# Editing a nanobody against immunity protein 51

The site on immunity protein 51, from an Actinomycetes polymorphic toxin system, poses a mixed chemical problem. Hydrophobic side chains lie among acidic residues, an arginine and glycines that leave backbone accessible, so a binder must cover greasy surface while accommodating polar groups.

Target sequence: MSQDSSSARSRAVRVDDTGVRRQLADGSEESVTWSDLSAVVIRVIPEGPWDEDVFFMLAGSDGAGTAVPSGDPAADALLERLQMLPGFDHDKFVEAMTTDADEAYVVWKASDRTS

Starting nanobody: AVQLQASGGGFVQPGGSLRLSCAASGFTVSDYAMGWFRQAPGKEREFVSAINGFVDITYYADSVKGRFTISRDNSKNTVYLQMNSLRAEDTATYYCARNKRYGFSFNRYDLSSWVWGQGTQVTVSS

A model of the two together, with the target as the first chain:
Amino acid sequence: MSQDSSSARSRAVRVDDTGVRRQLADGSEESVTWSDLSAVVIRVIPEGPWDEDVFFMLAGSDGAGTAVPSGDPAADALLERLQMLPGFDHDKFVEAMTTDADEAYVVWKASDRTS
Amino acid sequence: AVQLQASGGGFVQPGGSLRLSCAASGFTVSDYAMGWFRQAPGKEREFVSAINGFVDITYYADSVKGRFTISRDNSKNTVYLQMNSLRAEDTATYYCARNKRYGFSFNRYDLSSWVWGQGTQVTVSS
């Protein structure tokens, strides 16, 4: 049984030991490695143009980065990795996931992991 | 219609300061990555600074780090570039740009991925 009728969105996000990659509808790719990751932001956009209201935005250097909708099949694996980052702000994460405000919540910065 | 109107250029002595403004219409500046680029005569347009869509994470070319600051005022739909400690090599036409892609990310060296405003001249001379 082989079936590959999934949309580009359903196979767009991959999370592994090197980082996060997202393939976009136009065939291009957004990516960030864990070593290049500089910030993690939970963006809440109620009534936006997407099916999801909440996105995990991963910023790297030089404009690299991507956004993962909270309902994406990769979201659980992503959150598992993010919550292990030194300095991850669990309280802000809970606030972001329970709010309906149109806001952005910075839950991690690379500067928070230095001594 | 999408419009990006850069202003604030002029003549300044080395060590001086200028603030560039980019007033946008036809789109919401917070929804896109916004950037500043510059082009000196006879050179390719080069990246100066950018700010992500949706969040205020900022990026700078090495040549301007510590001297230039990009910012965004969503209530005025305007992006700024504060330029301090100006040097002769900062002389260029400065362009405000919006990334063509709606949302967060950008590619700083893919010039075809940006929508350009008119330039404003910055001249740094003794």

Numbering runs sequentially along each chain, not by an antibody scheme. All structures here, and all gains, losses and ties in affinity, are computed rather than measured.

The nanobody initially engages through its CDR2 loop (F54, V55, Y59) and CDR3 loop (R101, Y102, F104, S105, F106, R108). Each mutant is built on and compared with the incumbent, the best design so far.

## F to E at position 54, R to I at position 108

The binder's F54 rests against target R43, I45, W50 and M57, while its R108 forms a salt bridge with target D62. Predicted affinity following both edits turns out lower.

E54 only grazes R43, I108 meets D62 without a charge to pair with it, and binder Y59 loses target S61 and D62. Either edit could be responsible.

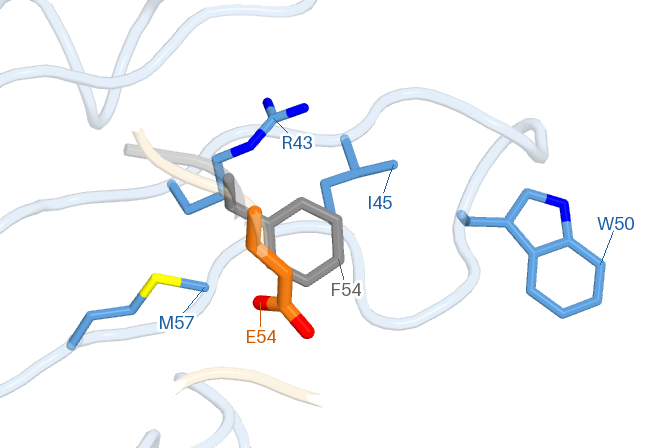
F to E at position 54, with the old side chain gray, the new one orange, and target R43, I45, W50 and M57 blue. Here and below, any dashes link polar atoms that lie close in one sampled model; a bond that most other predictions lack is treated as absent in the text.

## F to T at position 54

Here only the ring lying on target R43, I45, W50 and M57 is replaced. In silico, this mutant's affinity declines relative to the incumbent.

T54 just brushes R43 and M57. Threonine is probably too small to cover this broad, largely nonpolar patch.

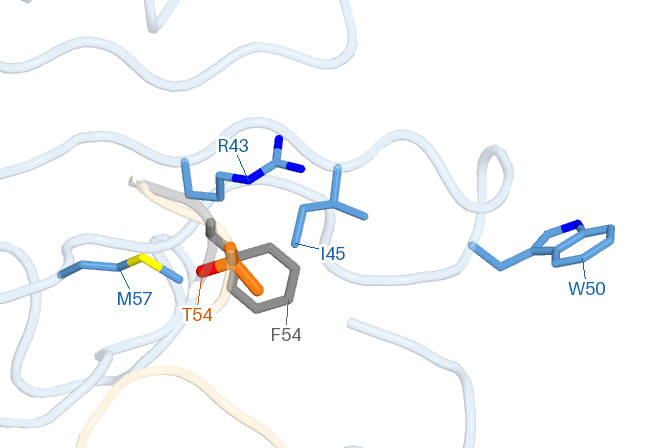
F to T at position 54, beside target R43, I45, W50 and M57.

## F to S at position 106, R to N at position 108

The binder's F106 lies against the target loop at D62 and G63, and R108 pairs with D62. Carrying both edits, the modelled complex appears far less stable than the incumbent.

No reliable pose emerges, so new contacts cannot be read. Removing a ring and a charge together plausibly loosens the hold on this loop.

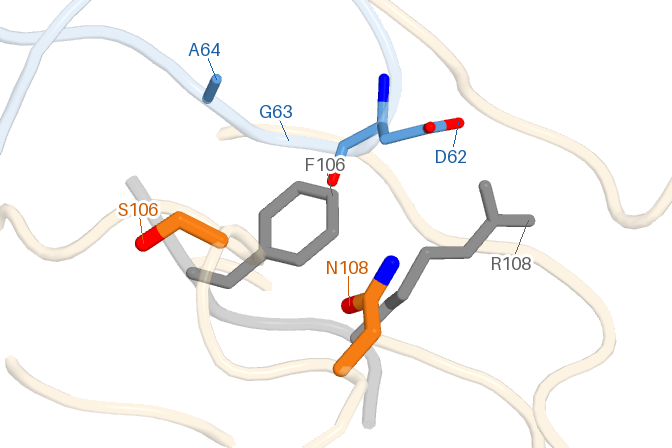
F to S at position 106 and R to N at position 108, overlaid on the earlier pose near target D62, G63 and A64.

## F to E at position 54, R to T at position 108

These edits replace the ring on the target's R43 and M57 patch and the arginine paired with target D62. Computed affinity turns out far lower.

The mutant cannot be placed with confidence. Contacts therefore cannot explain why it fares worse than its counterpart with I108.

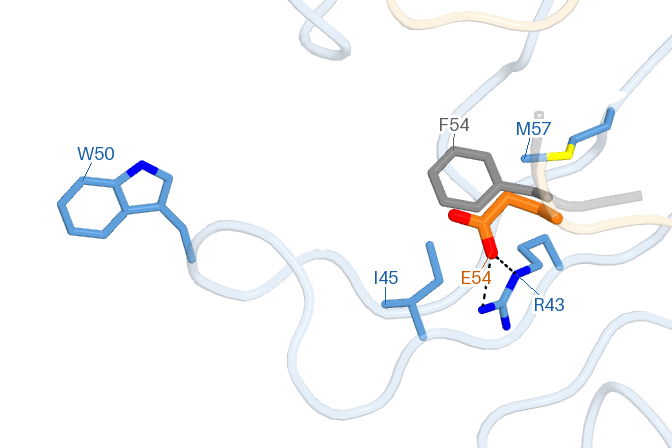
F to E at position 54, shown with target R43, I45, W50 and M57.

## I to L at position 57

In CDR2, I57 makes only glancing contact with target A39, V41 and A59. The mutant's predicted affinity improves, and it becomes the incumbent.

L57 skims A39 and A59 just as lightly. Moving the side chain's branch point may ease the loop's fit, but the contacts show no clear cause.

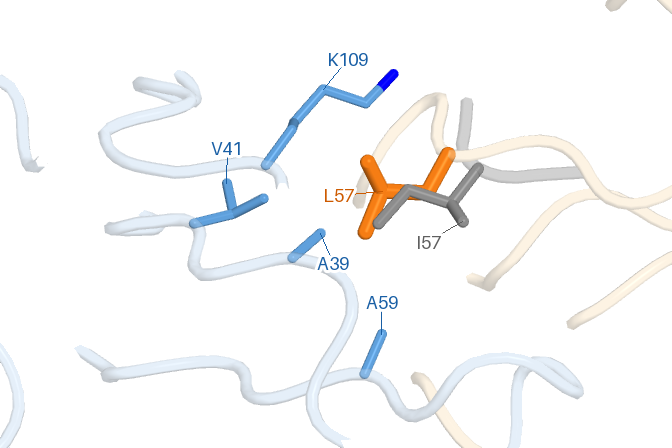
I to L at position 57, near target A39, V41, A59 and K109.

## S to G at position 105, R to F at position 108

The incumbent's S105 hydrogen-bonds to target E30, while its R108 now scarcely reaches target D62. With both edits, the modelled complex appears far less stable.

G105 loses E30 and only brushes target G63, G65 and T66, and F108 lies against D62. Binder Y102 gains target R43, but R101 loses target L24, D26 and S28. This suggests a wider shift of CDR3, attributable to neither edit alone.

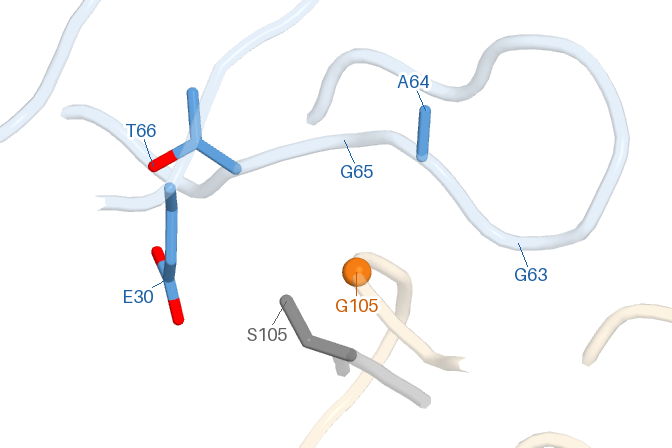
S to G at position 105, with target E30 and G63 through T66.

## F to E at position 104, F to R at position 106

The binder's F104 covers target M57 and A59, and its F106 covers target D62 and G63. Predicted affinity following these edits turns out far lower.

There is no dependable pose to inspect. Burying charges where two hydrophobic rings sat is probably costly, even with the acidic D62 near the new arginine.

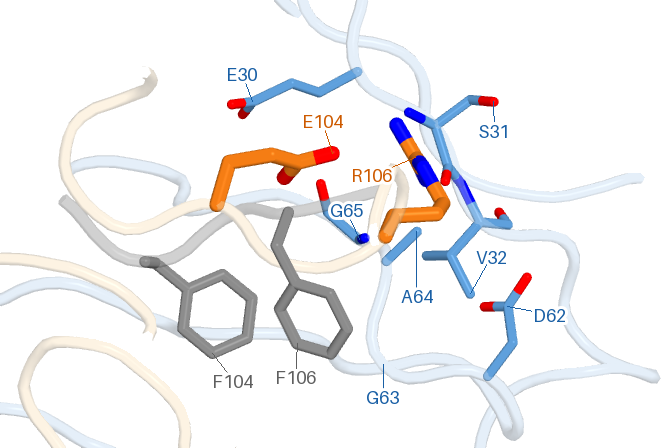
F to E at position 104 and F to R at position 106, overlaid on the earlier pose near target E30, D62, G63 and G65.

## Y to F at position 102, F to V at position 104

Binder Y102 touches target W50, and F104 sits on target M57 and A59. In silico, affinity improves over the incumbent, and both edits carry forward.

F102 now meets target I45, P49, F55 and M57. V104 keeps M57 and A59 and adds G65, while binder R101 gains packing against target E30. Losing the hydroxyl may let the ring settle among nonpolar residues, and the smaller valine may make room, though the two effects cannot be separated.

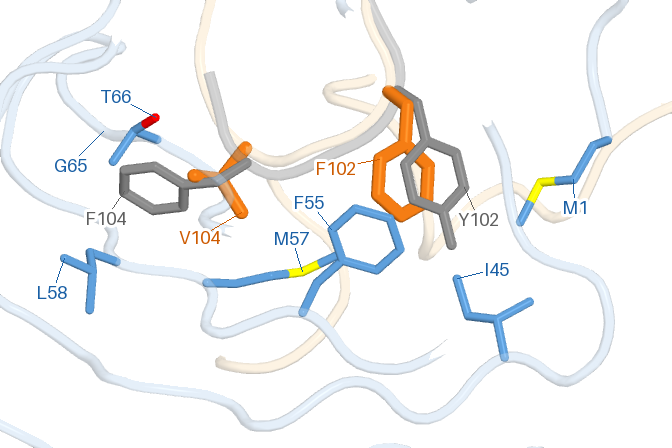
Y to F at position 102 and F to V at position 104, with the old binder overlaid on the new pose near target I45, F55, M57 and G65.

## G to A at position 53

G53, in CDR2, has no persistent contact with the target. Carrying alanine, the modelled complex appears about as stable as the incumbent, which stays.

A53 makes no lasting contact either. Packing fades between binder R101 and target E30, and between binder V104 and target M57, at no evident net cost.

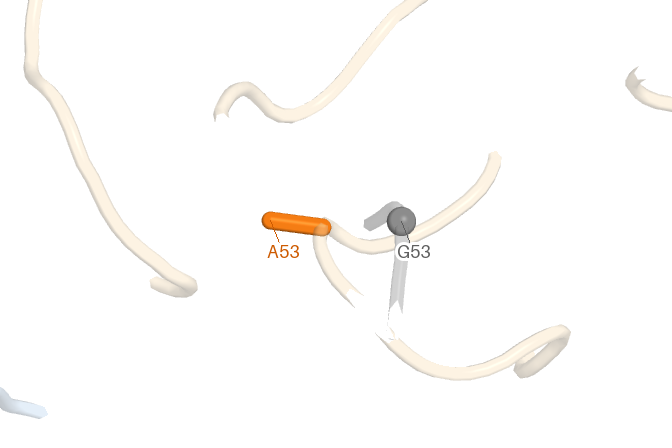
G to A at position 53, with no target residue near enough to draw.

## F to Y at position 54

The incumbent's F54 now lies on target V41, R43, M57 and A104. Predicted affinity following the edit is essentially unchanged, so phenylalanine remains.

Y54 keeps V41, R43 and A104, loses M57 and hydrogen-bonds to R43. The ring seems to preserve most of the packing, with the new bond perhaps offsetting the rest.

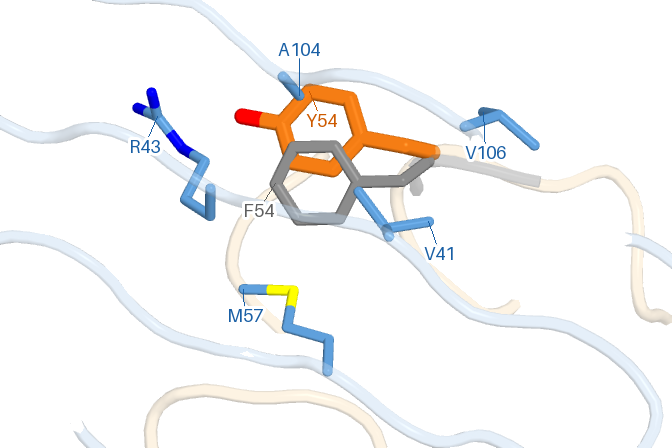
F to Y at position 54, among target V41, R43, M57, A104 and V106.

## F to H at position 106

Binder F106 presses against target D62 and G63 and shares a backbone-to-backbone hydrogen bond with G63. The mutant's computed affinity declines steeply relative to the incumbent.

No trustworthy pose results, but this single edit isolates position 106 as sensitive. Histidine is aromatic yet smaller and more polar, so the target loop probably favors a large hydrophobic face.

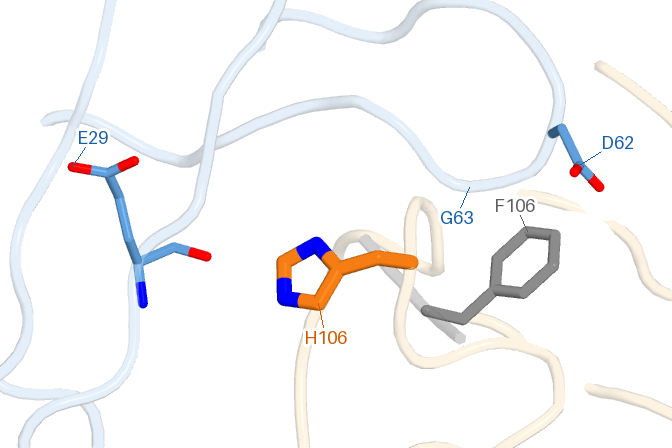
F to H at position 106, overlaid on the earlier pose near target E29, D62 and G63.

## G to A at position 53, Y to V at position 59

Binder G53 has no steady partner, while Y59 hydrogen-bonds to the backbone of target G60 and leans on S61 and D62. With both edits, the modelled complex appears more stable, making this mutant the incumbent.

A53 still lacks a steady contact, V59 touches only D62, and binder F102 loses target F55. These contacts do not explain the gain. Since A53 alone is neutral, V59 or the combination is the likely source.

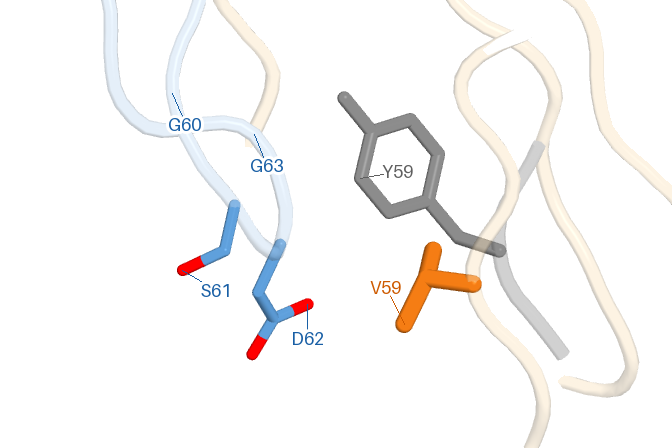
Y to V at position 59, beside target G60, S61, D62 and G63.

## F to L at position 54, S to T at position 105

The binder's F54 covers target V41, R43, M57 and A104. Its S105 touches target E30 and G65, hydrogen-bonding to E30. Predicted affinity following the pair turns out lower.

L54 loses A104, and T105 trades the E30 hydrogen bond for one to the G65 backbone. A preference for a ring at 54 would fit the other mutants there, but threonine may contribute too.

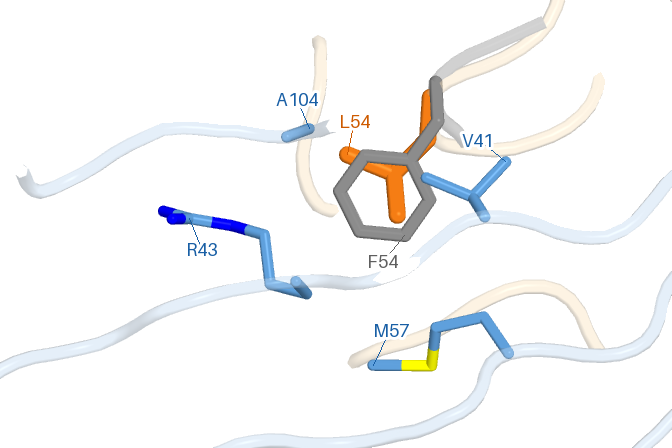
F to L at position 54, with target V41, R43, M57 and A104.

## S to R at position 105

This edit replaces only the serine that bonds to target E30 and touches G65. In silico, affinity is on par with the incumbent, and serine stays.

R105 lies against both residues without a hydrogen bond or salt bridge. Binder F102 gains target R43, while R101 loses target L24 and S28. The serine's hydrogen bond thus seems replaceable.

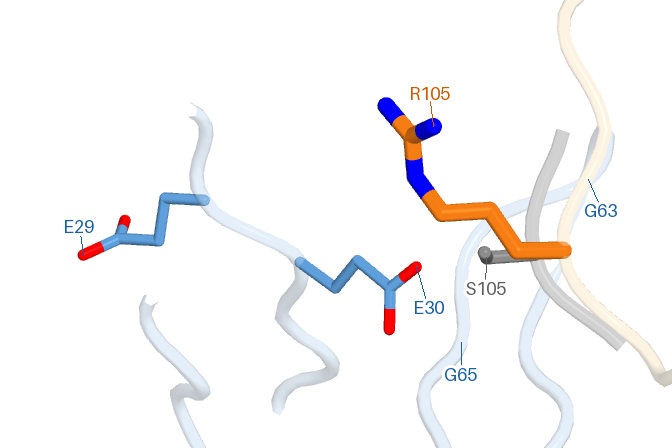
S to R at position 105, near target E29, E30, G63 and G65.

## F to V at position 102, F to I at position 106

Binder F102 contacts target I45, W50 and M57, and F106 holds target D62 and G63. Carrying both edits, the modelled complex appears far less stable than the incumbent.

V102 loses I45. I106 loses D62 but keeps the G63 backbone bond, and binder R108 gains a hydrogen bond to the D62 backbone. Both replacements are hydrophobic, so size or flatness probably matters at one or both positions.

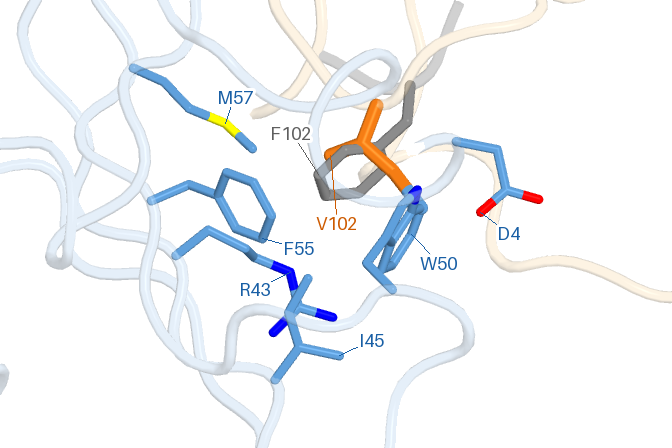
F to V at position 102, among target R43, I45, W50, F55 and M57.

## What this target wants from a binder

The best design carries A53, L57, V59, F102 and V104. It has a confidently modelled interface and is predicted to bind far better than the start.

Its sequence: AVQLQASGGGFVQPGGSLRLSCAASGFTVSDYAMGWFRQAPGKEREFVSAINAFVDLTVYADSVKGRFTISRDNSKNTVYLQMNSLRAEDTATYYCARNKRFGVSFNRYDLSSWVWGQGTQVTVSS

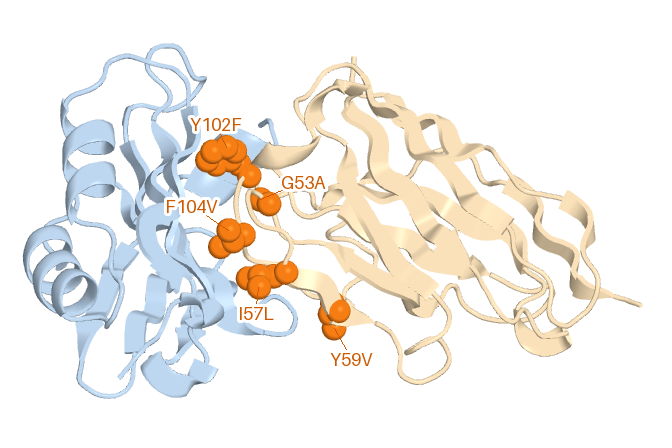
The whole final complex, with the target pale blue, the binder pale orange and side chains that differ from the start as orange spheres.

The predictions favor an interface built on three binder rings. Position 54 suits phenylalanine or tyrosine over target V41 and R43. Position 106 suits phenylalanine against target D62 and G63. Position 102 appears to suit phenylalanine on target I45, W50 and M57, alongside valine at 104, though that evidence comes from paired edits.

Around these rings, binder D31 in CDR1 pairs with target R43, R101 with target D26 and E30, and R108 with target D62. None is tested alone, but every mutant replacing R108 fares worse. The predictions also favor binder L57, and V59 together with A53, for unclear reasons, and they accept serine or arginine at 105.

They argue against small or acidic side chains at 54, polar ones at 106, and replacing the rings at both 102 and 106 with smaller aliphatic groups.